# Side-chain replacements in a minibinder for human Mucin-6

The starting design is a helical minibinder of 89 residues, modelled against part of human Mucin-6 (MUC6).

Target sequence: GHCSLEGGSFVTTFDARPYRFHGTCTYILLQSPQLPEDGALMAVYDKSGVSHSETSLVAVVYLSRQDKIVISQDEVVTNNGEAKWLPYKTRNITVFRQTSTHLQMATSFGLELVVQLRPIFQAYVTVGPQFRGQTRGLCGNFNGDTTDDFTTSMGIAEGTASLFVDSWRAGNCPAALERETDPCS

Starting design: DTLRKLARLLYWLAVVLMWEAERAFEAGNFEEAFRLAEEAGELIEYAIKLAEEAIKEGDTDPETEELLKEAEKLAKEVERFIAKVAEEL

Predicted starting complex, target first:
Amino acid sequence: GHCSLEGGSFVTTFDARPYRFHGTCTYILLQSPQLPEDGALMAVYDKSGVSHSETSLVAVVYLSRQDKIVISQDEVVTNNGEAKWLPYKTRNITVFRQTSTHLQMATSFGLELVVQLRPIFQAYVTVGPQFRGQTRGLCGNFNGDTTDDFTTSMGIAEGTASLFVDSWRAGNCPAALERETDPCS
Amino acid sequence: DTLRKLARLLYWLAVVLMWEAERAFEAGNFEEAFRLAEEAGELIEYAIKLAEEAIKEGDTDPETEELLKEAEKLAKEVERFIAKVAEEL
């Protein structure tokens, strides 16, 4: 299964459903019982310049009880708050520079993350077949059916991306207040 | 610039850990809530130190002062949460 996060806040789910959203928050991309130690993959979005309605990916975060890995658009990689030289390894995870423009996080549990640093910060999530029907978050449920990929954190299938995305916020980010300060309404 | 950006990333991670700590507390998992909040507090203190260092090195970007203020506010919230959780342990 493949999920992509591309410029302009475009997402394509594991079931190939494309959508776009605008937000300045941390969002849950992927949760699954297949990820050890309560693992989750998250994406951080921030404003992308002159317009409050334009947002872009600024970091990807992998969280578990053992590892808290942040990969930023500035090529800074941290684990548990400490900056890391690449390549580095933990028990189940290796992070390395794939090319001059791409970093890779490879794991023993079927998750692979590739991050494009230039020209635009983008992320590509790949999961093995054991994840089929076992995922939730912005990357969808990986069940082969695009009609329910917009399932909220409460388990409700929505017809629009905005309600779905809003339900997957993780952190203290008052989306309504951020919209109230947007000069382009 | 580099110090401010790292501090912002650590701040974002601390916010997420506190969000998880609060849910663990609501579920009655007080040892987990305590552990997550302590970890968040360590990250926030590091973020504060990095933001302060950026200012000393000549970073005049107003985002850096805002980050420092946000991080100091969050640090106080984490301390209060840890005290609350400790009463349940």
């Amino acid at each position: 299964g493949h999920c992509s996060l591309e410029g302009g806040s475009f997402v394509t789910t594991f079931d190939a459903r494309p959508y776009r959203f605008h937000g300045t928050c941390t969002y849950i991309l992927l949760q699954s019982p297949q990820l050890p130690e309560d693992g989750a993959l998250m994406a951080v979005y921030d404003k992308s310049g002159v317009s409050h309605s334009e947002t872009s990916l600024v970091a990807v975060v992998y969280l578990s009880r053992q590892d808290k890995i942040v990969i930023s658009q500035d090529e800074v990689v941290t684990n548990n708050g400490e900056a890391k030289w690449l390549p580095y390894k933990t028990r189940n995870i290796t992070v390395f520079r794939q090319t001059s423009t791409h970093l890779q996080m490879a794991t023993s549990f079927g998750l692979e993350l590739v991050v494009q640093l230039r020209p635009i910060f983008q992320a590509y999530v790949t999961v093995g077949p054991q994840f089929r029907g076992q995922t939730r978050g912005l990357c969808g449920n990986f069940n082969g059916d695009t009609t329910d990929d917009f399932t909220t954190s409460m388990g409700i299938a929505e017809g629009t991306a905005s309600l779905f995305v809003d339900s997957w916020r993780a952190g203290n980010c008052p989306a309504a207040l951020e919209r109230e300060t947007d000069p382009c309404s | 610039d580099t110090l401010r950006k790292l501090a912002r990333l650590l701040y974002w991670l601390a916010v997420v850990l506190m969000w998880e700590a609060e849910r663990a507390f609501e579920a009655g998992n007080f040892e987990e809530a305590f552990r997550l909040a302590e970890e968040a507090g360590e990250l926030i203190e590091y973020a504060i130190k990095l933001a302060e260092e950026a200012i000393k090195e000549g970073d005049t970007d107003p985002e850096t002062e805002e980050l420092l203020k946000e991080a100091e506010k969050l640090a106080k919230e984490v301390e209060r949460f840890i005290a609350k959780v400790a009463e349940e342990l």

Every structure and binding outcome here is computed, and none has been measured.

The binder lays its first helix across the target's strands. Binder Leu9 rests on target Val70 and Ser72, binder Trp12 on target Val44 and Val58, binder Val16 on target Thr26, Met42 and Leu63, and binder Trp19 on target Ile28, Ala170 and Gly171. Salt bridges join binder Lys5 to target Asp74 and binder Glu39 to target Lys68. All replacements below are in the binder.

## Leu9Val + Tyr46Phe

What happens when position 9 is shortened and position 46 loses its hydroxyl?

Predicted binding is far stronger, making this the best design so far. Val9 keeps target Val70 and trades Ser72 for Val76 and Thr78, a patch that may suit a compact, branched side chain. In helix 2, Tyr46 grazes target Gly81, whereas Phe46 has no lasting contact. Neither replacement can be credited alone.

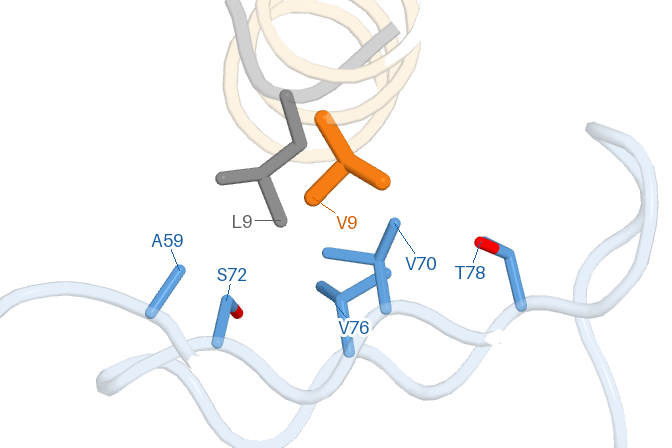
Leu9Val, with the old side chain gray, the new one orange, and target residues including Val70, Val76 and Thr78 blue. Throughout, dashed lines are the polar contacts of just the one model drawn; some don't hold up in repeat predictions, and the text doesn't count them.

## Phe46Tyr + Leu50Trp

How does the binder fare with tyrosine back at 46 and tryptophan at 50?

Predicted affinity decreases sharply. Where neither old residue holds the target, Tyr46 meets target Gly81 and Glu82, and Trp50 hydrogen-bonds to the Gly81 backbone. However, the binder shifts: Val9 leaves target Val76 and Thr78, and Trp12 leaves target Val58. The new loop contacts may come at the expense of strand packing.

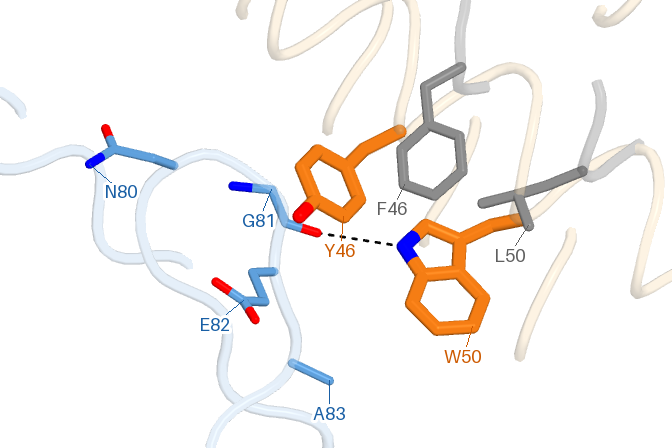
Phe46Tyr + Leu50Trp beside target Asn80, Gly81, Glu82 and Ala83.

## Trp12Asp + Leu13Trp

What if tryptophan moves along by one position, leaving aspartate behind?

Modelled binding is weaker. Trp12 covers target Val44, Val58 and Ala59, while Asp12 only brushes target Asn172. The binder sits differently, with position 13 moving from target Lys68 to Ile28, Met42 and Leu63. A small, charged side chain is probably a poor substitute on that hydrophobic patch.

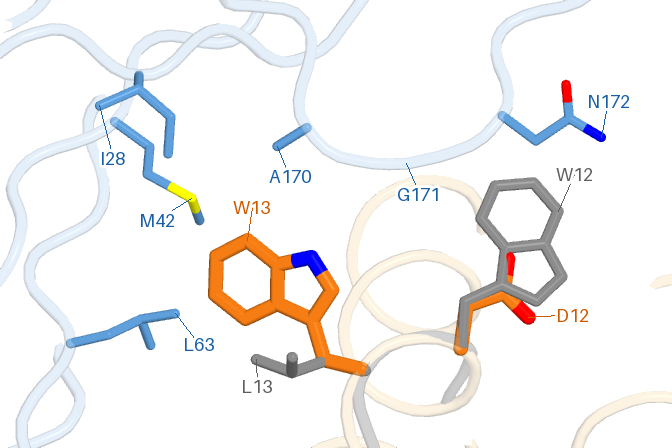
Trp12Asp + Leu13Trp, with the old binder overlaid on the new pose, near target Ile28, Met42, Leu63 and Asn172.

## Phe46Tyr + Leu50Phe

What does tyrosine at 46 do alongside phenylalanine at 50?

This variant is predicted to bind far more weakly. Neither position has a persistent target contact before or after, so the contacts leave the loss unexplained.

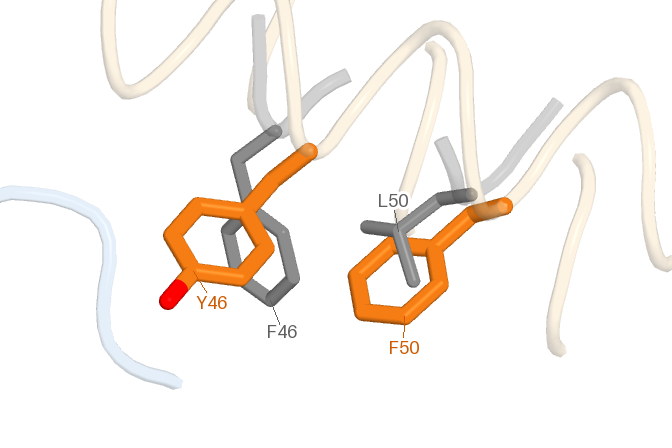
Phe46Tyr + Leu50Phe, with no target residue near enough to draw.

## Phe46Tyr + Glu70Arg

What if tyrosine at 46 accompanies a charge reversal in helix 3?

Predicted affinity increases, and both replacements carry forward. Position 46 stays clear of the target. Unlike Glu70, Arg70 lightly touches target Asp46 and Pro174, and binder Arg8 gains a salt bridge to target Asp74. Better charge matching may contribute, though the two replacements are not separated.

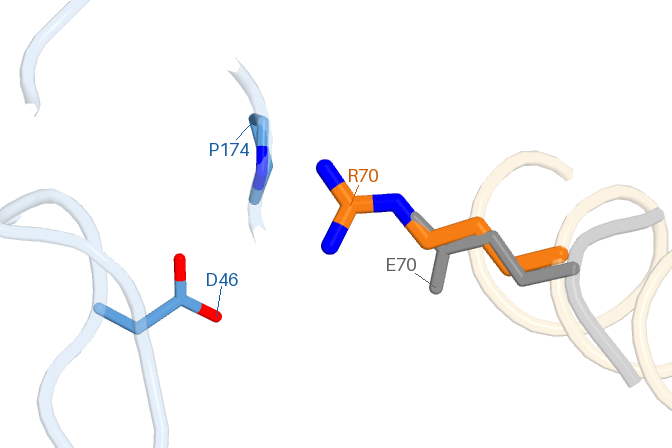
Glu70Arg near target Asp46 and Pro174.

## Tyr11Trp + Arg70Glu

What comes of a larger ring at 11 with glutamate back at 70?

Predicted binding is about the same, and the best design so far stands. Neither ring at 11 engages the target. Arg70's light contacts and binder Arg8's salt bridge disappear, suggesting that neither is essential.

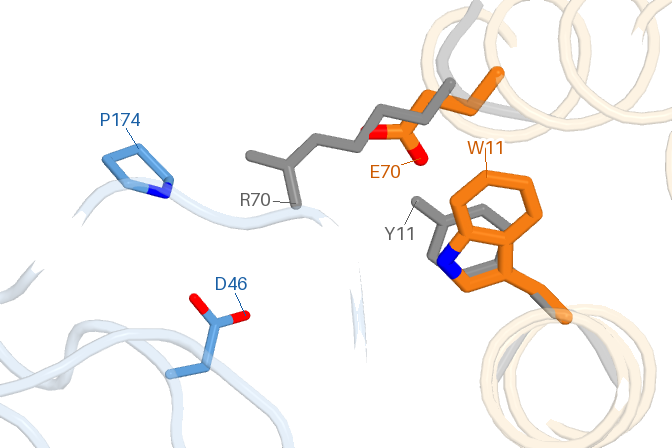
Tyr11Trp + Arg70Glu, with target Asp46 and Pro174.

## Val9His + Trp12Asn

How do polar side chains fare at 9 and 12?

Computed affinity decreases greatly. Val9 packs against target Val70, Val76 and Thr78, and Trp12 against target Val44, Val58 and Ala59, but the variant cannot be placed reliably, so its contacts are unknown. Losing hydrophobic cover of both patches is a plausible cause.

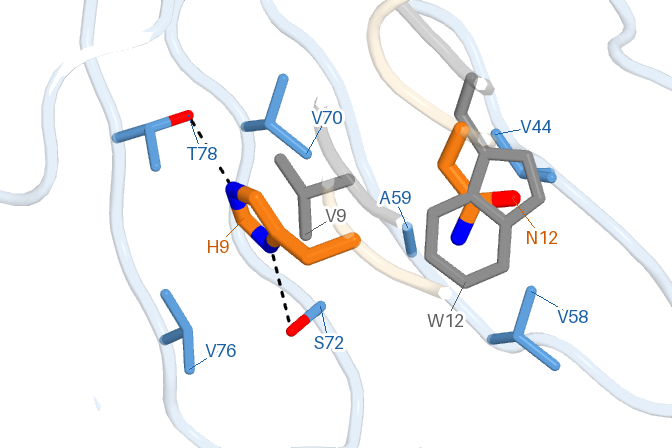
Val9His + Trp12Asn, with target residues including Val44, Val58, Val70 and Val76.

## Arg70Glu + Glu77Gln

What if glutamate returns to 70 while position 77 loses its charge?

Predicted affinity hardly changes, and the variant is set aside. Faint contacts vanish, Arg70's with target Asp46 and Pro174 and Glu77's with target Asn172, as does binder Arg8's salt bridge. These interactions appear to count for little.

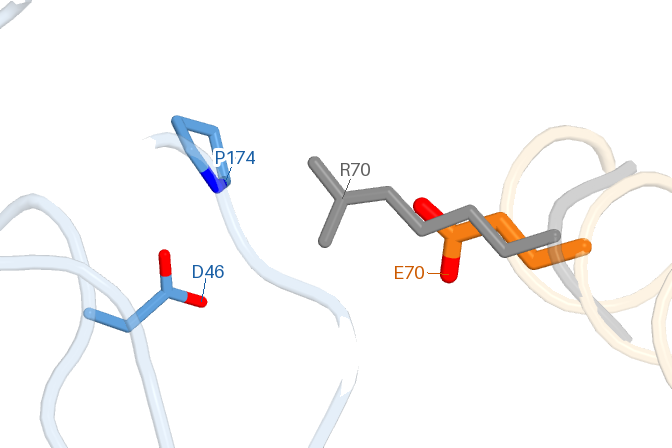
Arg70Glu beside target Asp46 and Pro174.

## Tyr46Arg

What does arginine at 46 do on its own?

Binding is predicted to be slightly stronger, and this becomes the best design so far. Tyr46 has no stable partner, whereas Arg46 hydrogen-bonds to the backbone of target Gly81 and forms a salt bridge with target Glu82. Its length and positive charge seem to suit this loop. In this model, binder Arg70 also bridges to target Asp46.

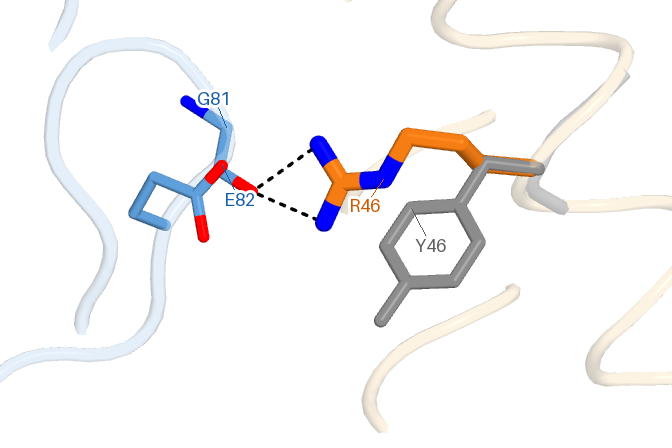
Tyr46Arg beside target Gly81 and Glu82.

## Arg46Tyr + Leu50Arg + Arg70Glu

What happens when 46 and 70 revert and arginine appears at 50?

Predicted binding is much weaker. Links to target Gly81, Glu82 and Asp46 go, along with binder Arg8's salt bridge and Trp19's contact with target Met42. Like Leu50, Arg50 has no steady hold on the target. Every variant replacing Leu50 fares badly, so it may support the binder's own fold, although it is never changed alone.

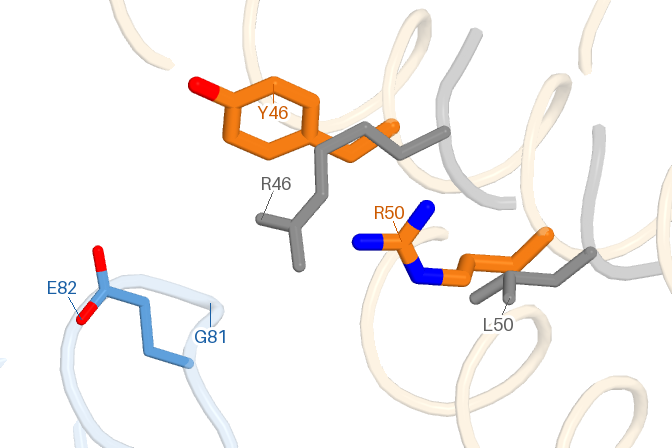
Arg46Tyr + Leu50Arg near target Gly81 and Glu82.

## Trp19Tyr + Arg46His

How does a smaller ring at 19 combine with histidine at 46?

Modelled affinity stays about level, and neither replacement is kept. Tyr19 retains target Ile28, Ala170 and Gly171 but loses Met42, while His46 gives up arginine's loop contacts. Tyrosine apparently covers enough of tryptophan's site.

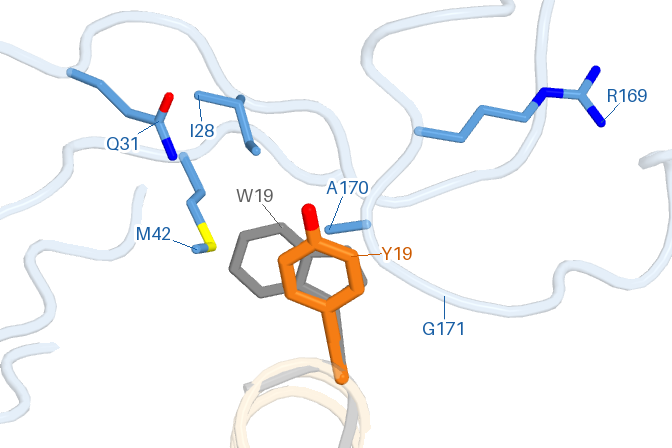
Trp19Tyr among target residues including Ile28, Met42, Ala170 and Gly171.

## Thr2Leu + Arg46Tyr + Arg70Glu

What if leucine at 2 joins the reversions at 46 and 70?

Predicted affinity decreases slightly. Leu2 skims target Val76, where Thr2 has no regular contact, and Tyr46 only grazes target Gly81. The salt bridges from binder positions 8, 46 and 70 are lost, which may explain the dip.

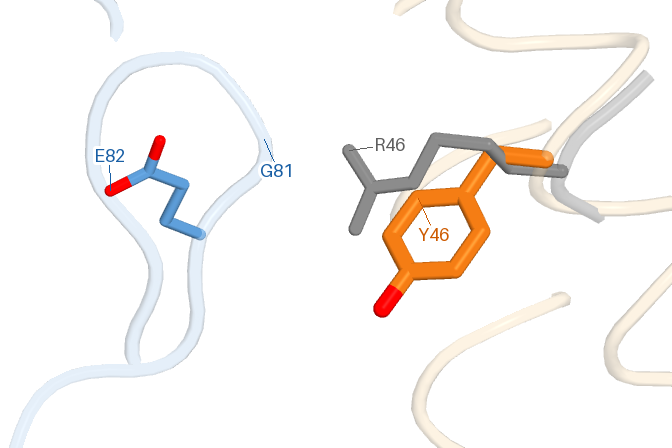
Arg46Tyr beside target Gly81 and Glu82.

## Val16Met + Arg46Tyr + Arg70Glu

What does methionine at 16 do with those same reversions?

The result is far weaker predicted binding. Val16 sits on target Met42 and Leu63, and Met16 adds target Thr26 and Val61. Binder Glu20 loses target Leu63, and the bridges from 46 and 70 disappear. Since these reversions cost little alongside Thr2Leu, crowding by methionine is a reasonable suspicion.

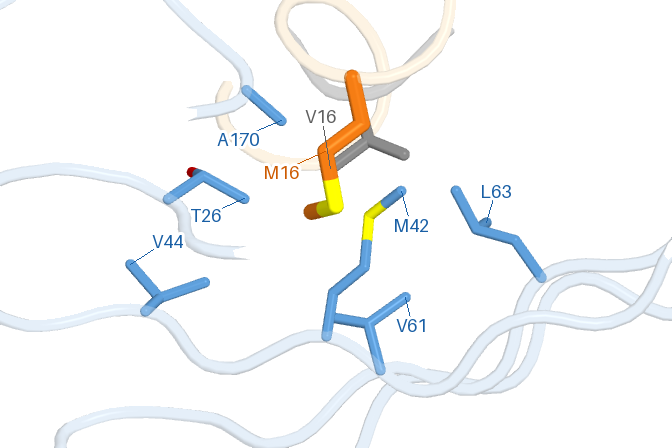
Val16Met among target residues including Thr26, Met42, Val61 and Leu63.

## Leu6Phe + Arg46Tyr + Arg70Glu

How does phenylalanine at 6 fare with the two reversions?

Computed binding is weaker. Leu6 merely brushes target Val76 and Thr78, whereas Phe6 settles against target Thr78 and Ala83. The bridges from binder positions 8, 46 and 70 are lost, so the ring's own effect is uncertain.

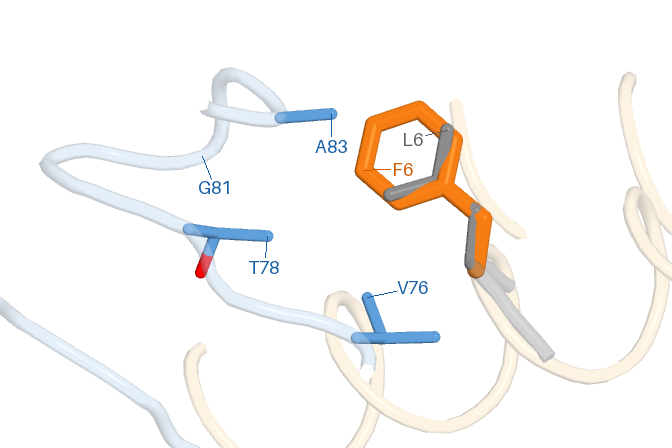
Leu6Phe near target Val76, Thr78, Gly81 and Ala83.

## What this target wants from a binder

The best design overall carries Leu9Val + Tyr46Arg + Glu70Arg. Its interface is confidently modelled, and its predicted binding is far stronger than the starting design's.

Final design: DTLRKLARVLYWLAVVLMWEAERAFEAGNFEEAFRLAEEAGELIERAIKLAEEAIKEGDTDPETEELLKRAEKLAKEVERFIAKVAEEL

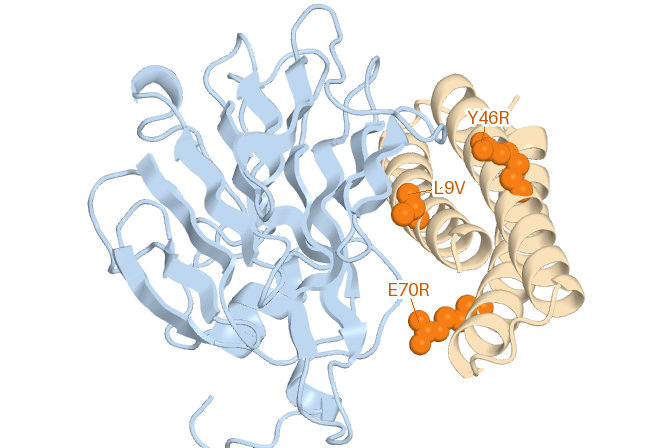
The final complex, with the target pale blue, the binder pale orange, and side chains that differ from the start as orange spheres.

The predictions favor a hydrophobic face on binder helix 1 that fits the target's strands: compact valines at 9 and 16, tryptophan at 12, leucine at 13, and an aromatic ring at 19, where tyrosine appears tolerated. At the edge, binder Arg46 adds a slight predicted gain beside target Glu82, while the evidence for binder Arg70 beside target Asp46 is less clear.

They disfavor variants that put polar residues at binder positions 9 and 12, methionine at 16, or tryptophan, phenylalanine or arginine in place of Leu50. Bulkier side chains often add contacts without raising predicted affinity, so preserving the fit of helix 1 appears to matter more than touching more of the target.